Client: My target is a bacterial glutaredoxin family protein: MIPEVTLYQRAGCHLCEIALAQLSEIKRVHDFELTQVDIESSDELHALYLERIPVIALGGVELYDFEIDRADLESRLSAAAAR

My starting design is a 94-residue minibinder: NLRELILKLIERPDDDLQKEINDELEKYDPDKVENELISLFEEILKEYGDNITERDLREIVMSFNQIVALYFAEKSKERAKEVIKRLKKIAKER

Folding the sequences together gives this model.
């Protein structure tokens, strides 16, 4: 089963663009699906995430706000691939 | 100049504005950046007044969180978290 990484983001979010670039680099080596969720799409998402973006989740579990811990994410992706 | 840049960012998020704000903060005494940002945050909240919508408040908090996170990212991740926590407390208690 391919792991799913979710990036909660919005246009104009500079830190979100940094996170996306990092995820793209990681995706060159690790197999995962990347889903971007535009928090402007609903007020509920806006209320939950705007103050925290970028938020990065793996398999529906939120792992990081603002910055990716690359070593931690790569470790988790490797563990998921071994299953 | 900093205040004006931040007000522009709140109105329209923009990568170039974000970088410009960070460059401006780098000119400040590092020991004073947190207090300057807190002071500006309080000033801007007062300017919006009691009629601020919850959506507008989230935009202001978001803008400051982005500024704080970017500025402190290379300096102290723990410091960034503390300042972001202070900003949220101020917004809640306004």
């Amino acid at each position: 089963m391919i792991p799913e990484v979710t990036l909660y983001q919005r246009a104009g979010c500079h830190l979100c663009e940094i996170a996306l670039a990092q995820l793209s680099e990681i995706k060159r080596v690790h197999d995962f699906e990347l889903t971007q969720v535009d928090i402007e799409s609903s007020d509920e998402l806006h209320a939950l995430y705007l103050e925290r973006i970028p938020v990065i989740a793996l398999g529906g579990v939120e792992l990081y706000d603002f910055e990716i811990d690359r070593a931690d994410l790569e470790s988790r992706l490797s563990a998921a691939a071994a299953r | 100049n900093l205040r004006e840049l931040i007000l522009k960012l709140i109105e329209r998020p923009d990568d170039d504005l974000q970088k410009e704000i960070n460059d401006e903060l780098e000119k400040y005494d590092p020991d004073k950046v947190e207090n300057e940002l807190i002071s500006l945050f309080e000033e801007i909240l007062k300017e919006y007044g009691d009629n601020i919508t919850e959506r507008d408040l989230r935009e202001i908090v978001m803008s400051f969180n982005q500024i704080v996170a970017l500025y402190f990212a290379e300096k102290s991740k723990e410091r960034a978290k503390e300042v972001i926590k202070r900003l949220k407390k101020i917004a809640k208690e306004r």

How does it sit on the target?

Consultant: Mostly along its helix 4. Binder Arg55, Arg58 and Glu59 form salt bridges in a patch comprising target Arg10, Glu40 and Asp43. Binder Met62 rests on target Leu50 and Ile53, while binder Asn65 and Gln66 hydrogen-bond to the target's backbone. Helix 2 and the loop before it meet target Gly12 and His14, and helix 5 reaches target Glu51 and Phe66. These structures and all the binding effects are computed, not measured, and may be mistaken.

Client: How does p.Asn65Phe affect recognition of the target?

Consultant: Predicted recognition suffers badly. Binder Asn65, on helix 4, hydrogen-bonds to the backbone of target Glu51 and lies against target Phe66. With phenylalanine, no reliable binding arrangement emerges. The ring cannot make that bond and may be too bulky.

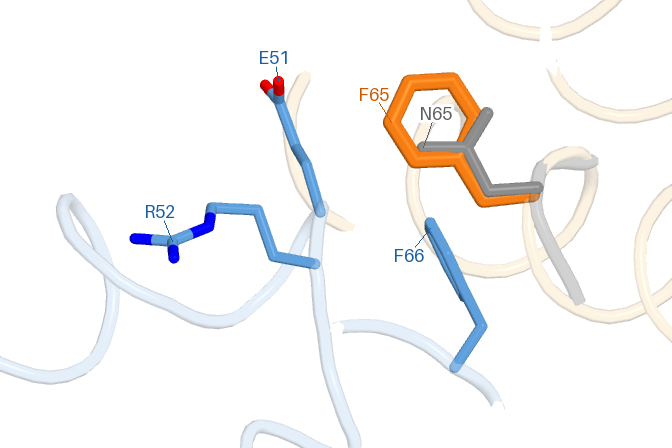
The p.Asn65Phe change overlaid on the parent pose, with the old side chain gray, the new one orange, and target Glu51, Arg52 and Phe66 blue. Here and below, any dashes link polar atoms that lie close in one sampled model; the discussion ignores those that don't recur across predictions.

Client: Does p.Asn65Asp make it a weaker binder?

Consultant: Yes, it is predicted to be far weaker, again without a dependable pose. Aspartate is about the size of asparagine, but is negative and lacks the amide hydrogen-bond donor. That suggests the site beside target Glu51 needs the amide's chemistry as well as its shape.

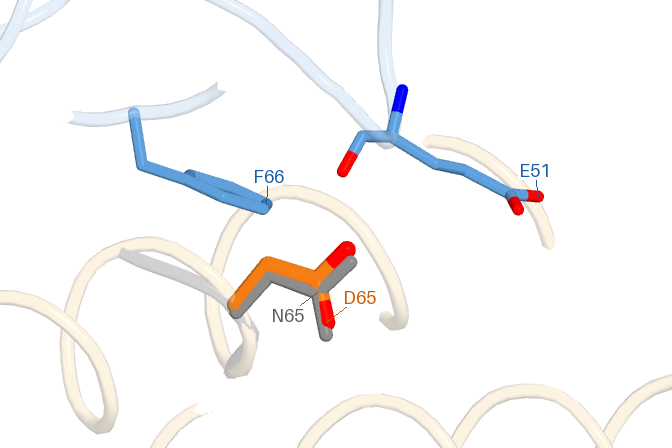
The p.Asn65Asp change overlaid on the parent pose, with target Glu51 and Phe66.

Client: Does p.Lys77Arg weaken or strengthen the grip?

Consultant: Neither, the modelled grip is essentially unchanged. Binder Lys77, on helix 5, only grazes target Glu67, whereas arginine lies against it and forms a salt bridge. A peripheral charge pair may gain little in competition with water. Lysine stays.

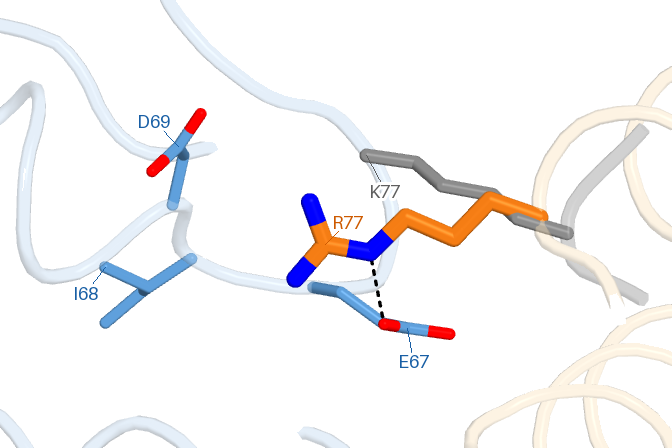
The p.Lys77Arg change, with target Glu67, Ile68 and Asp69.

Client: Can I order p.Arg58Leu without worrying about losing binding?

Consultant: No, binding is expected to drop. Binder Arg58, on helix 4, pairs with target Asp43, hydrogen-bonds to target His46 and touches target Ala47. Leucine can supply neither polar interaction, which may be why this mutant cannot be placed with confidence.

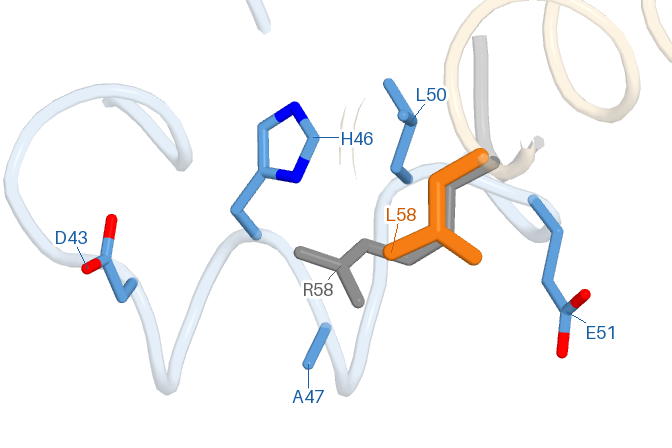
The p.Arg58Leu change, with target Asp43, His46 and Ala47.

Client: Does p.Ala73His gain or lose affinity compared with the parent sequence?

Consultant: Neither; predicted affinity is about the same. Binder Ala73, on helix 4, hardly reaches target Glu67. Histidine adds packing and a hydrogen bond there without evident benefit, so the starting design remains the parent sequence.

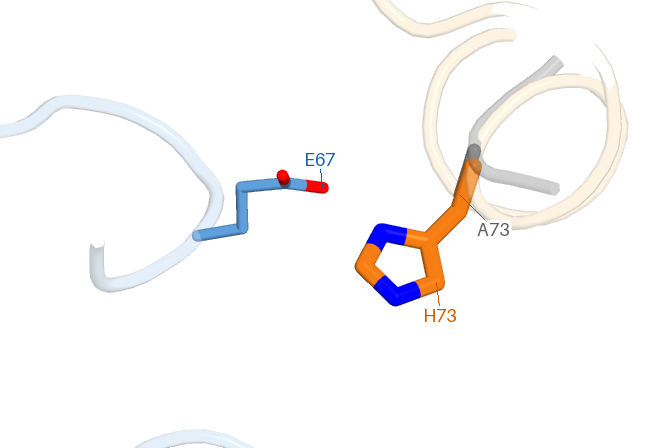
The p.Ala73His change, with target Glu67.

Client: What does p.Asp15Ser do to recognition?

Consultant: Predicted recognition improves. Binder Asp15, on helix 2, touches target His14 but puts a negative charge near target Glu17. Serine keeps the histidine contact, hydrogen-bonds to that glutamate and makes a backbone-to-backbone bond with target Gly12. Binder Lys19 also comes against target His14. Trading repulsion for a hydrogen bond probably helps, and this mutant becomes the parent sequence.

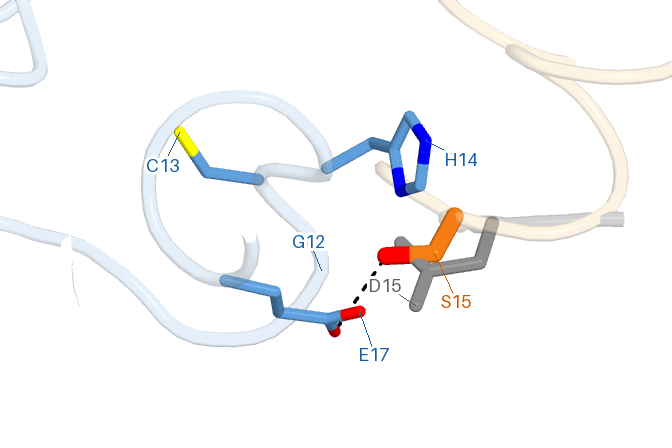
The p.Asp15Ser change, with target Gly12, His14 and Glu17.

Client: Is the binder weaker with p.Met62Lys?

Consultant: Yes, much weaker in the prediction. Binder Met62, midway along helix 4, lies on hydrophobic target Leu50 and Ile53. Lysine leaves the isoleucine and bonds with target Glu40 and His46, but approaches the positive target Arg10. Binder Arg55 also loses both its salt bridges. The added charge seems to disturb an existing network.

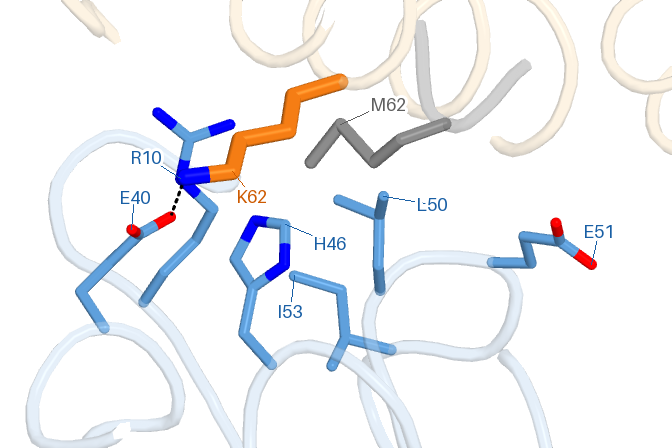
The p.Met62Lys change, with target Arg10, Glu40, His46, Leu50 and Ile53.

Client: Does p.Ser15Glu tighten or loosen the grip?

Consultant: It loosens the predicted grip. Glutamate still touches target His14, but forfeits the serine's bonds to target Gly12 and Glu17. It also returns a negative charge beside that target glutamate, supporting the idea that repulsion hampers aspartate here too.

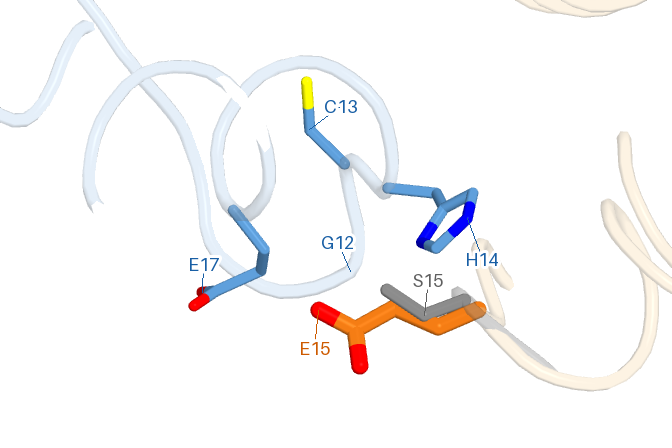
The p.Ser15Glu change, with target Gly12, His14 and Glu17.

Client: Can I order p.Gln66Tyr and expect to keep binding?

Consultant: No, computed binding falls sharply. Binder Gln66, on helix 4, sits against target Leu15 and hydrogen-bonds to the backbone of target Ile53. The mutant has no trustworthy pose. A rigid ring probably cannot fit where the slimmer amide reaches the backbone.

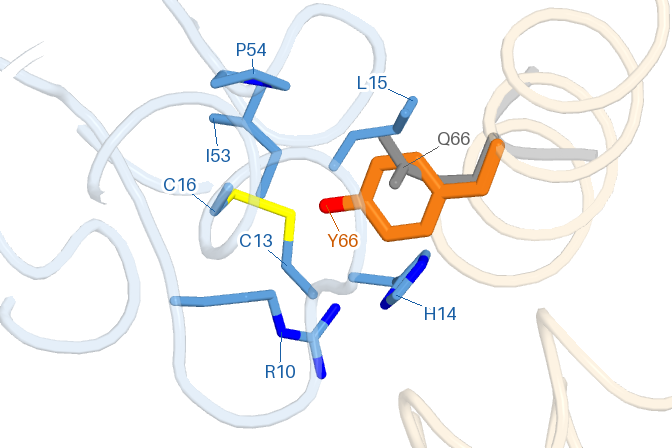
The p.Gln66Tyr change, with target Cys13, Leu15 and Ile53.

Client: Does the p.Glu59Trp mutant gain or lose affinity?

Consultant: It loses a great deal of predicted affinity. Although near target Glu40, binder Glu59 on helix 4 forms a salt bridge with target Arg10, hydrogen-bonds to target His46 and touches target Leu50. Tryptophan merely brushes the arginine, the binder shifts, and binder Arg55 loses its salt bridges. Bulk appears to be no substitute for those polar links.

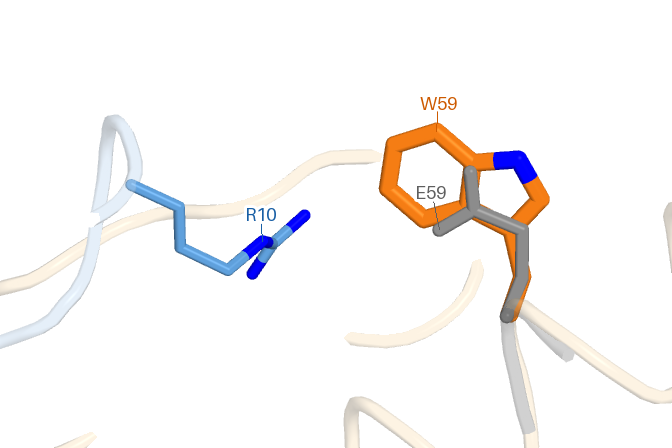
The p.Glu59Trp change near target Arg10, with the parent overlaid on the mutant pose.

Client: How well is the target recognised with p.Arg58Val?

Consultant: Less well, by prediction. In the current parent sequence, binder Arg58 hydrogen-bonds to target His46 and contacts target Ala47 and Glu51. Valine touches only target Leu50, and binder Glu59 loses its bond to target His46 and its contact with that leucine. The arginine may therefore help position its neighbour.

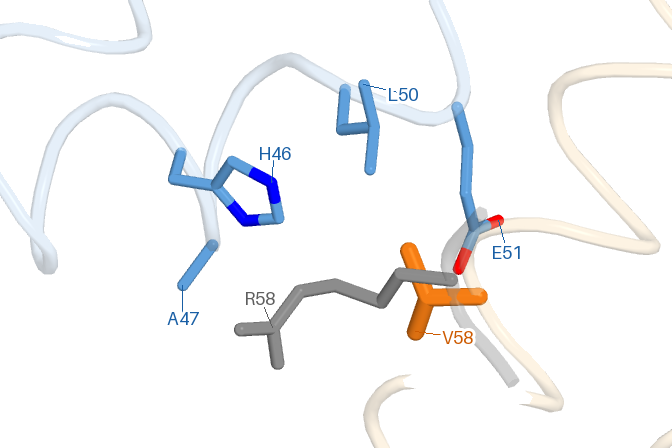
The p.Arg58Val change, with target His46, Ala47, Leu50 and Glu51.

Client: Does p.Ser15Leu give a weaker binder?

Consultant: Yes, the expected binding is far weaker, and the pose is uncertain. Leucine lacks the hydroxyl that serine offers target Glu17, and may crowd the backbone's approach to target Gly12. Simply being uncharged does not seem enough here.

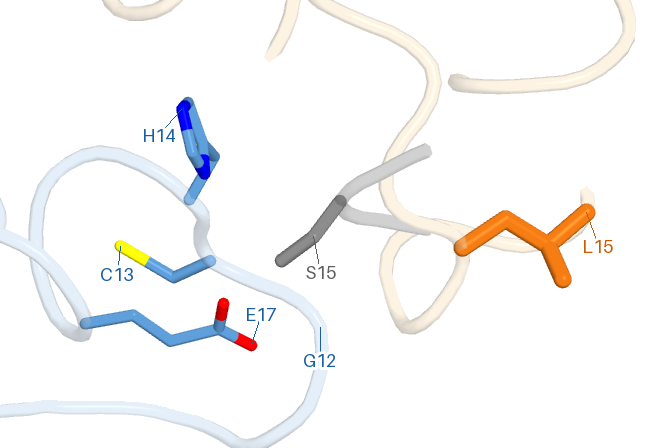
The p.Ser15Leu change overlaid on the parent pose, with target Gly12, His14 and Glu17.

Client: Is the grip stronger or weaker with p.Arg58Ile?

Consultant: The modelled grip is weaker. Like valine, isoleucine trades the arginine's contacts for target Leu50, and binder Glu59 loses its bond to target His46. Binder Arg55 also loses its salt bridge to target Asp43. Leucine, valine and isoleucine together suggest that this position needs reach and a polar tip.

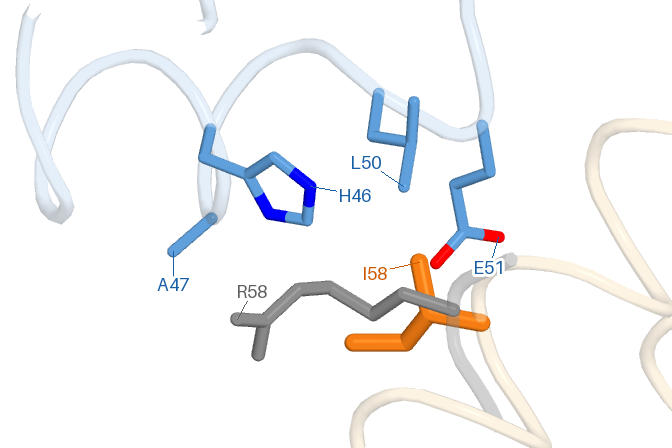
The p.Arg58Ile change, with target His46, Ala47, Leu50 and Glu51.

Client: Could I order p.Lys77Tyr without sacrificing binding?

Consultant: No, binding is predicted to drop. In the current parent sequence, binder Lys77 forms a salt bridge with target Glu67. Tyrosine still touches that residue and hydrogen-bonds to the backbone of target Asp65, but cannot pair charges. Since arginine is tolerated, positive charge probably matters.

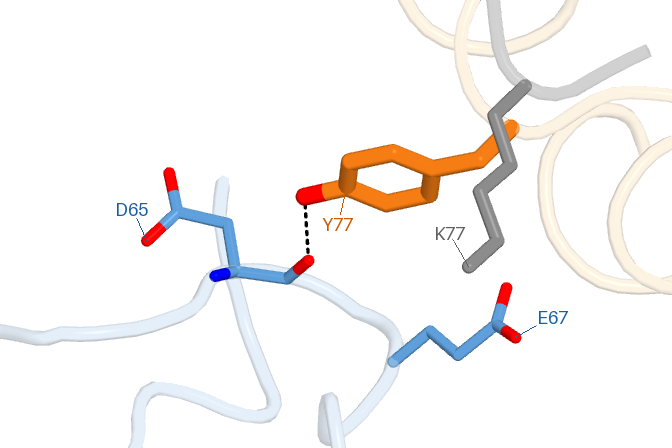
The p.Lys77Tyr change, with target Asp65 and Glu67.

Client: Does p.Ala69Tyr gain or lose affinity against the parent sequence?

Consultant: It gains a great deal of predicted affinity. Binder Ala69, on helix 4, contacts only target Phe66. Tyrosine spans target Leu15, Phe66 and Glu67, hydrogen-bonding to the last. Binder Ser15, Met62 and Gln66 gain contacts too. The ring apparently fills space that alanine leaves empty, and the change joins p.Asp15Ser in the parent sequence.

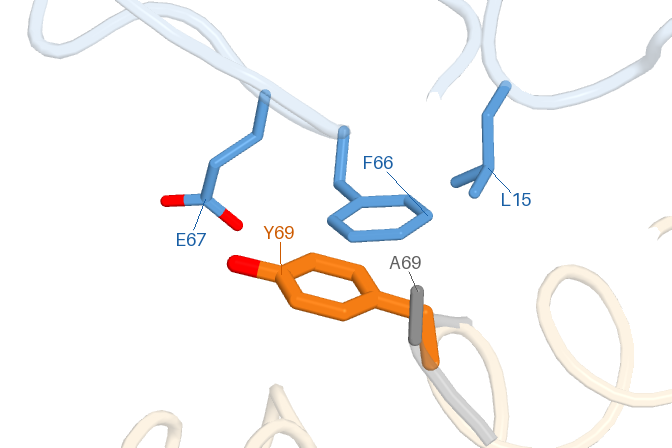
The p.Ala69Tyr change, with target Leu15, Phe66 and Glu67.

Client: What is the effect of p.Gln66Leu on recognition?

Consultant: Computed recognition suffers greatly. Binder Gln66 now hydrogen-bonds to the backbones of target Leu15 and Ile53. Leucine keeps the packing against the former but makes neither bond, and binder Asp14 loses its backbone bond to target Gly12. As tyrosine also fares poorly here, the amide looks important.

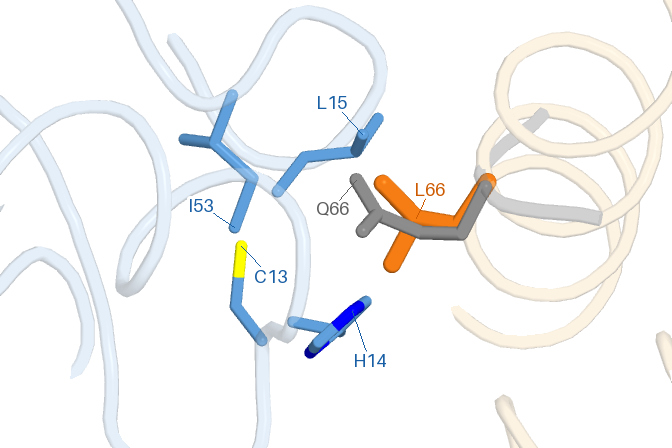
The p.Gln66Leu change, with target Cys13, His14, Leu15 and Ile53.

Client: Does p.Met62Ala weaken the binder?

Consultant: No, it is predicted to bind more strongly. Binder Met62 touches target Cys13, Leu50 and Ile53, while alanine touches target Leu50 and Glu51. Elsewhere, binder Pro13 reaches target Arg10, and binder Ser15 and Gln18 gain bonds to the target's backbone, although binder Arg58 and Gln66 each give up a contact. The contacts alone do not settle why this helps; perhaps a small, neutral side chain lets the binder seat better. This becomes the parent sequence.

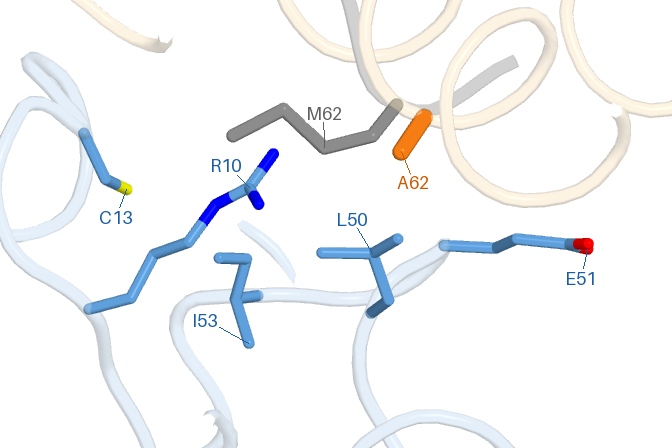
The p.Met62Ala change, with target Cys13, Leu50, Glu51 and Ile53.

Client: Does p.Pro13Ile strengthen or weaken the grip?

Consultant: It greatly weakens the predicted grip. Binder Pro13, in the loop before helix 2, rests on target Arg10 and Gly12. Isoleucine makes no lasting contact, and binder Asp14 and Ser15 lose their backbone bonds to that glycine. Proline's rigidity probably holds the loop in shape.

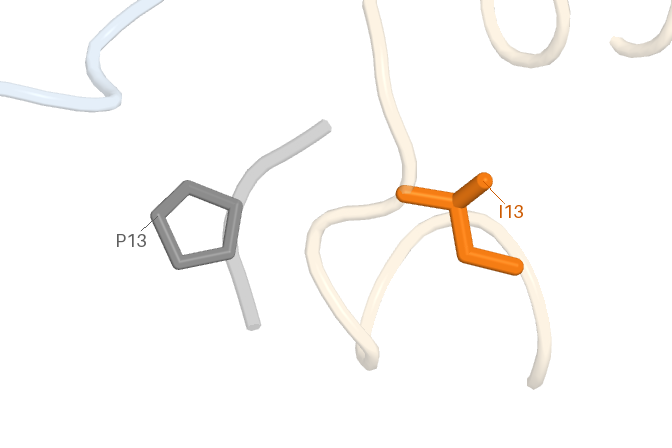
The p.Pro13Ile change, with the parent overlaid on the mutant pose.

Client: Which design comes out best overall?

Consultant: The one carrying p.Asp15Ser, p.Met62Ala and p.Ala69Tyr. It is predicted to bind far better than the start, with a confidently modelled interface. Its sequence is: NLRELILKLIERPDSDLQKEINDELEKYDPDKVENELISLFEEILKEYGDNITERDLREIVASFNQIVYLYFAEKSKERAKEVIKRLKKIAKER

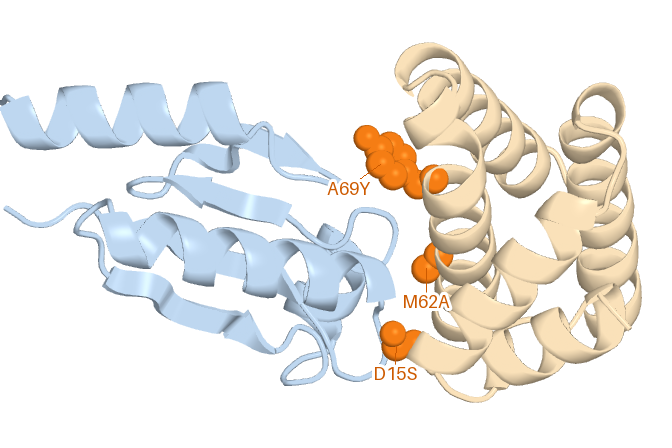
The whole final complex, with the target pale blue, the binder pale orange and the side chains that differ from the start as orange spheres.

Client: So what does this target want from a binder?

Consultant: The predictions favor amides at binder positions 65 and 66, bonding to the backbone of target Glu51 and Ile53. On the same helix, they favor a small, neutral alanine at 62 and a tyrosine at 69 that covers target Leu15, Phe66 and Glu67. Binder Arg58 and Glu59 suit the polar patch around target Arg10, Asp43 and His46. Beside target Gly12 and Glu17, the preference is for a rigid proline at binder position 13 and a small, polar serine at 15. Either lysine or arginine serves at 77, and histidine at 73 adds no clear benefit.

On the binder, the predictions argue against acids or leucine at 15, isoleucine at 13, aliphatic residues at 58, tryptophan at 59, lysine at 62, tyrosine at 77 and giving up either amide. Added bulk appears to pay where there is room for it, and to cost where it displaces a hydrogen bond or salt bridge.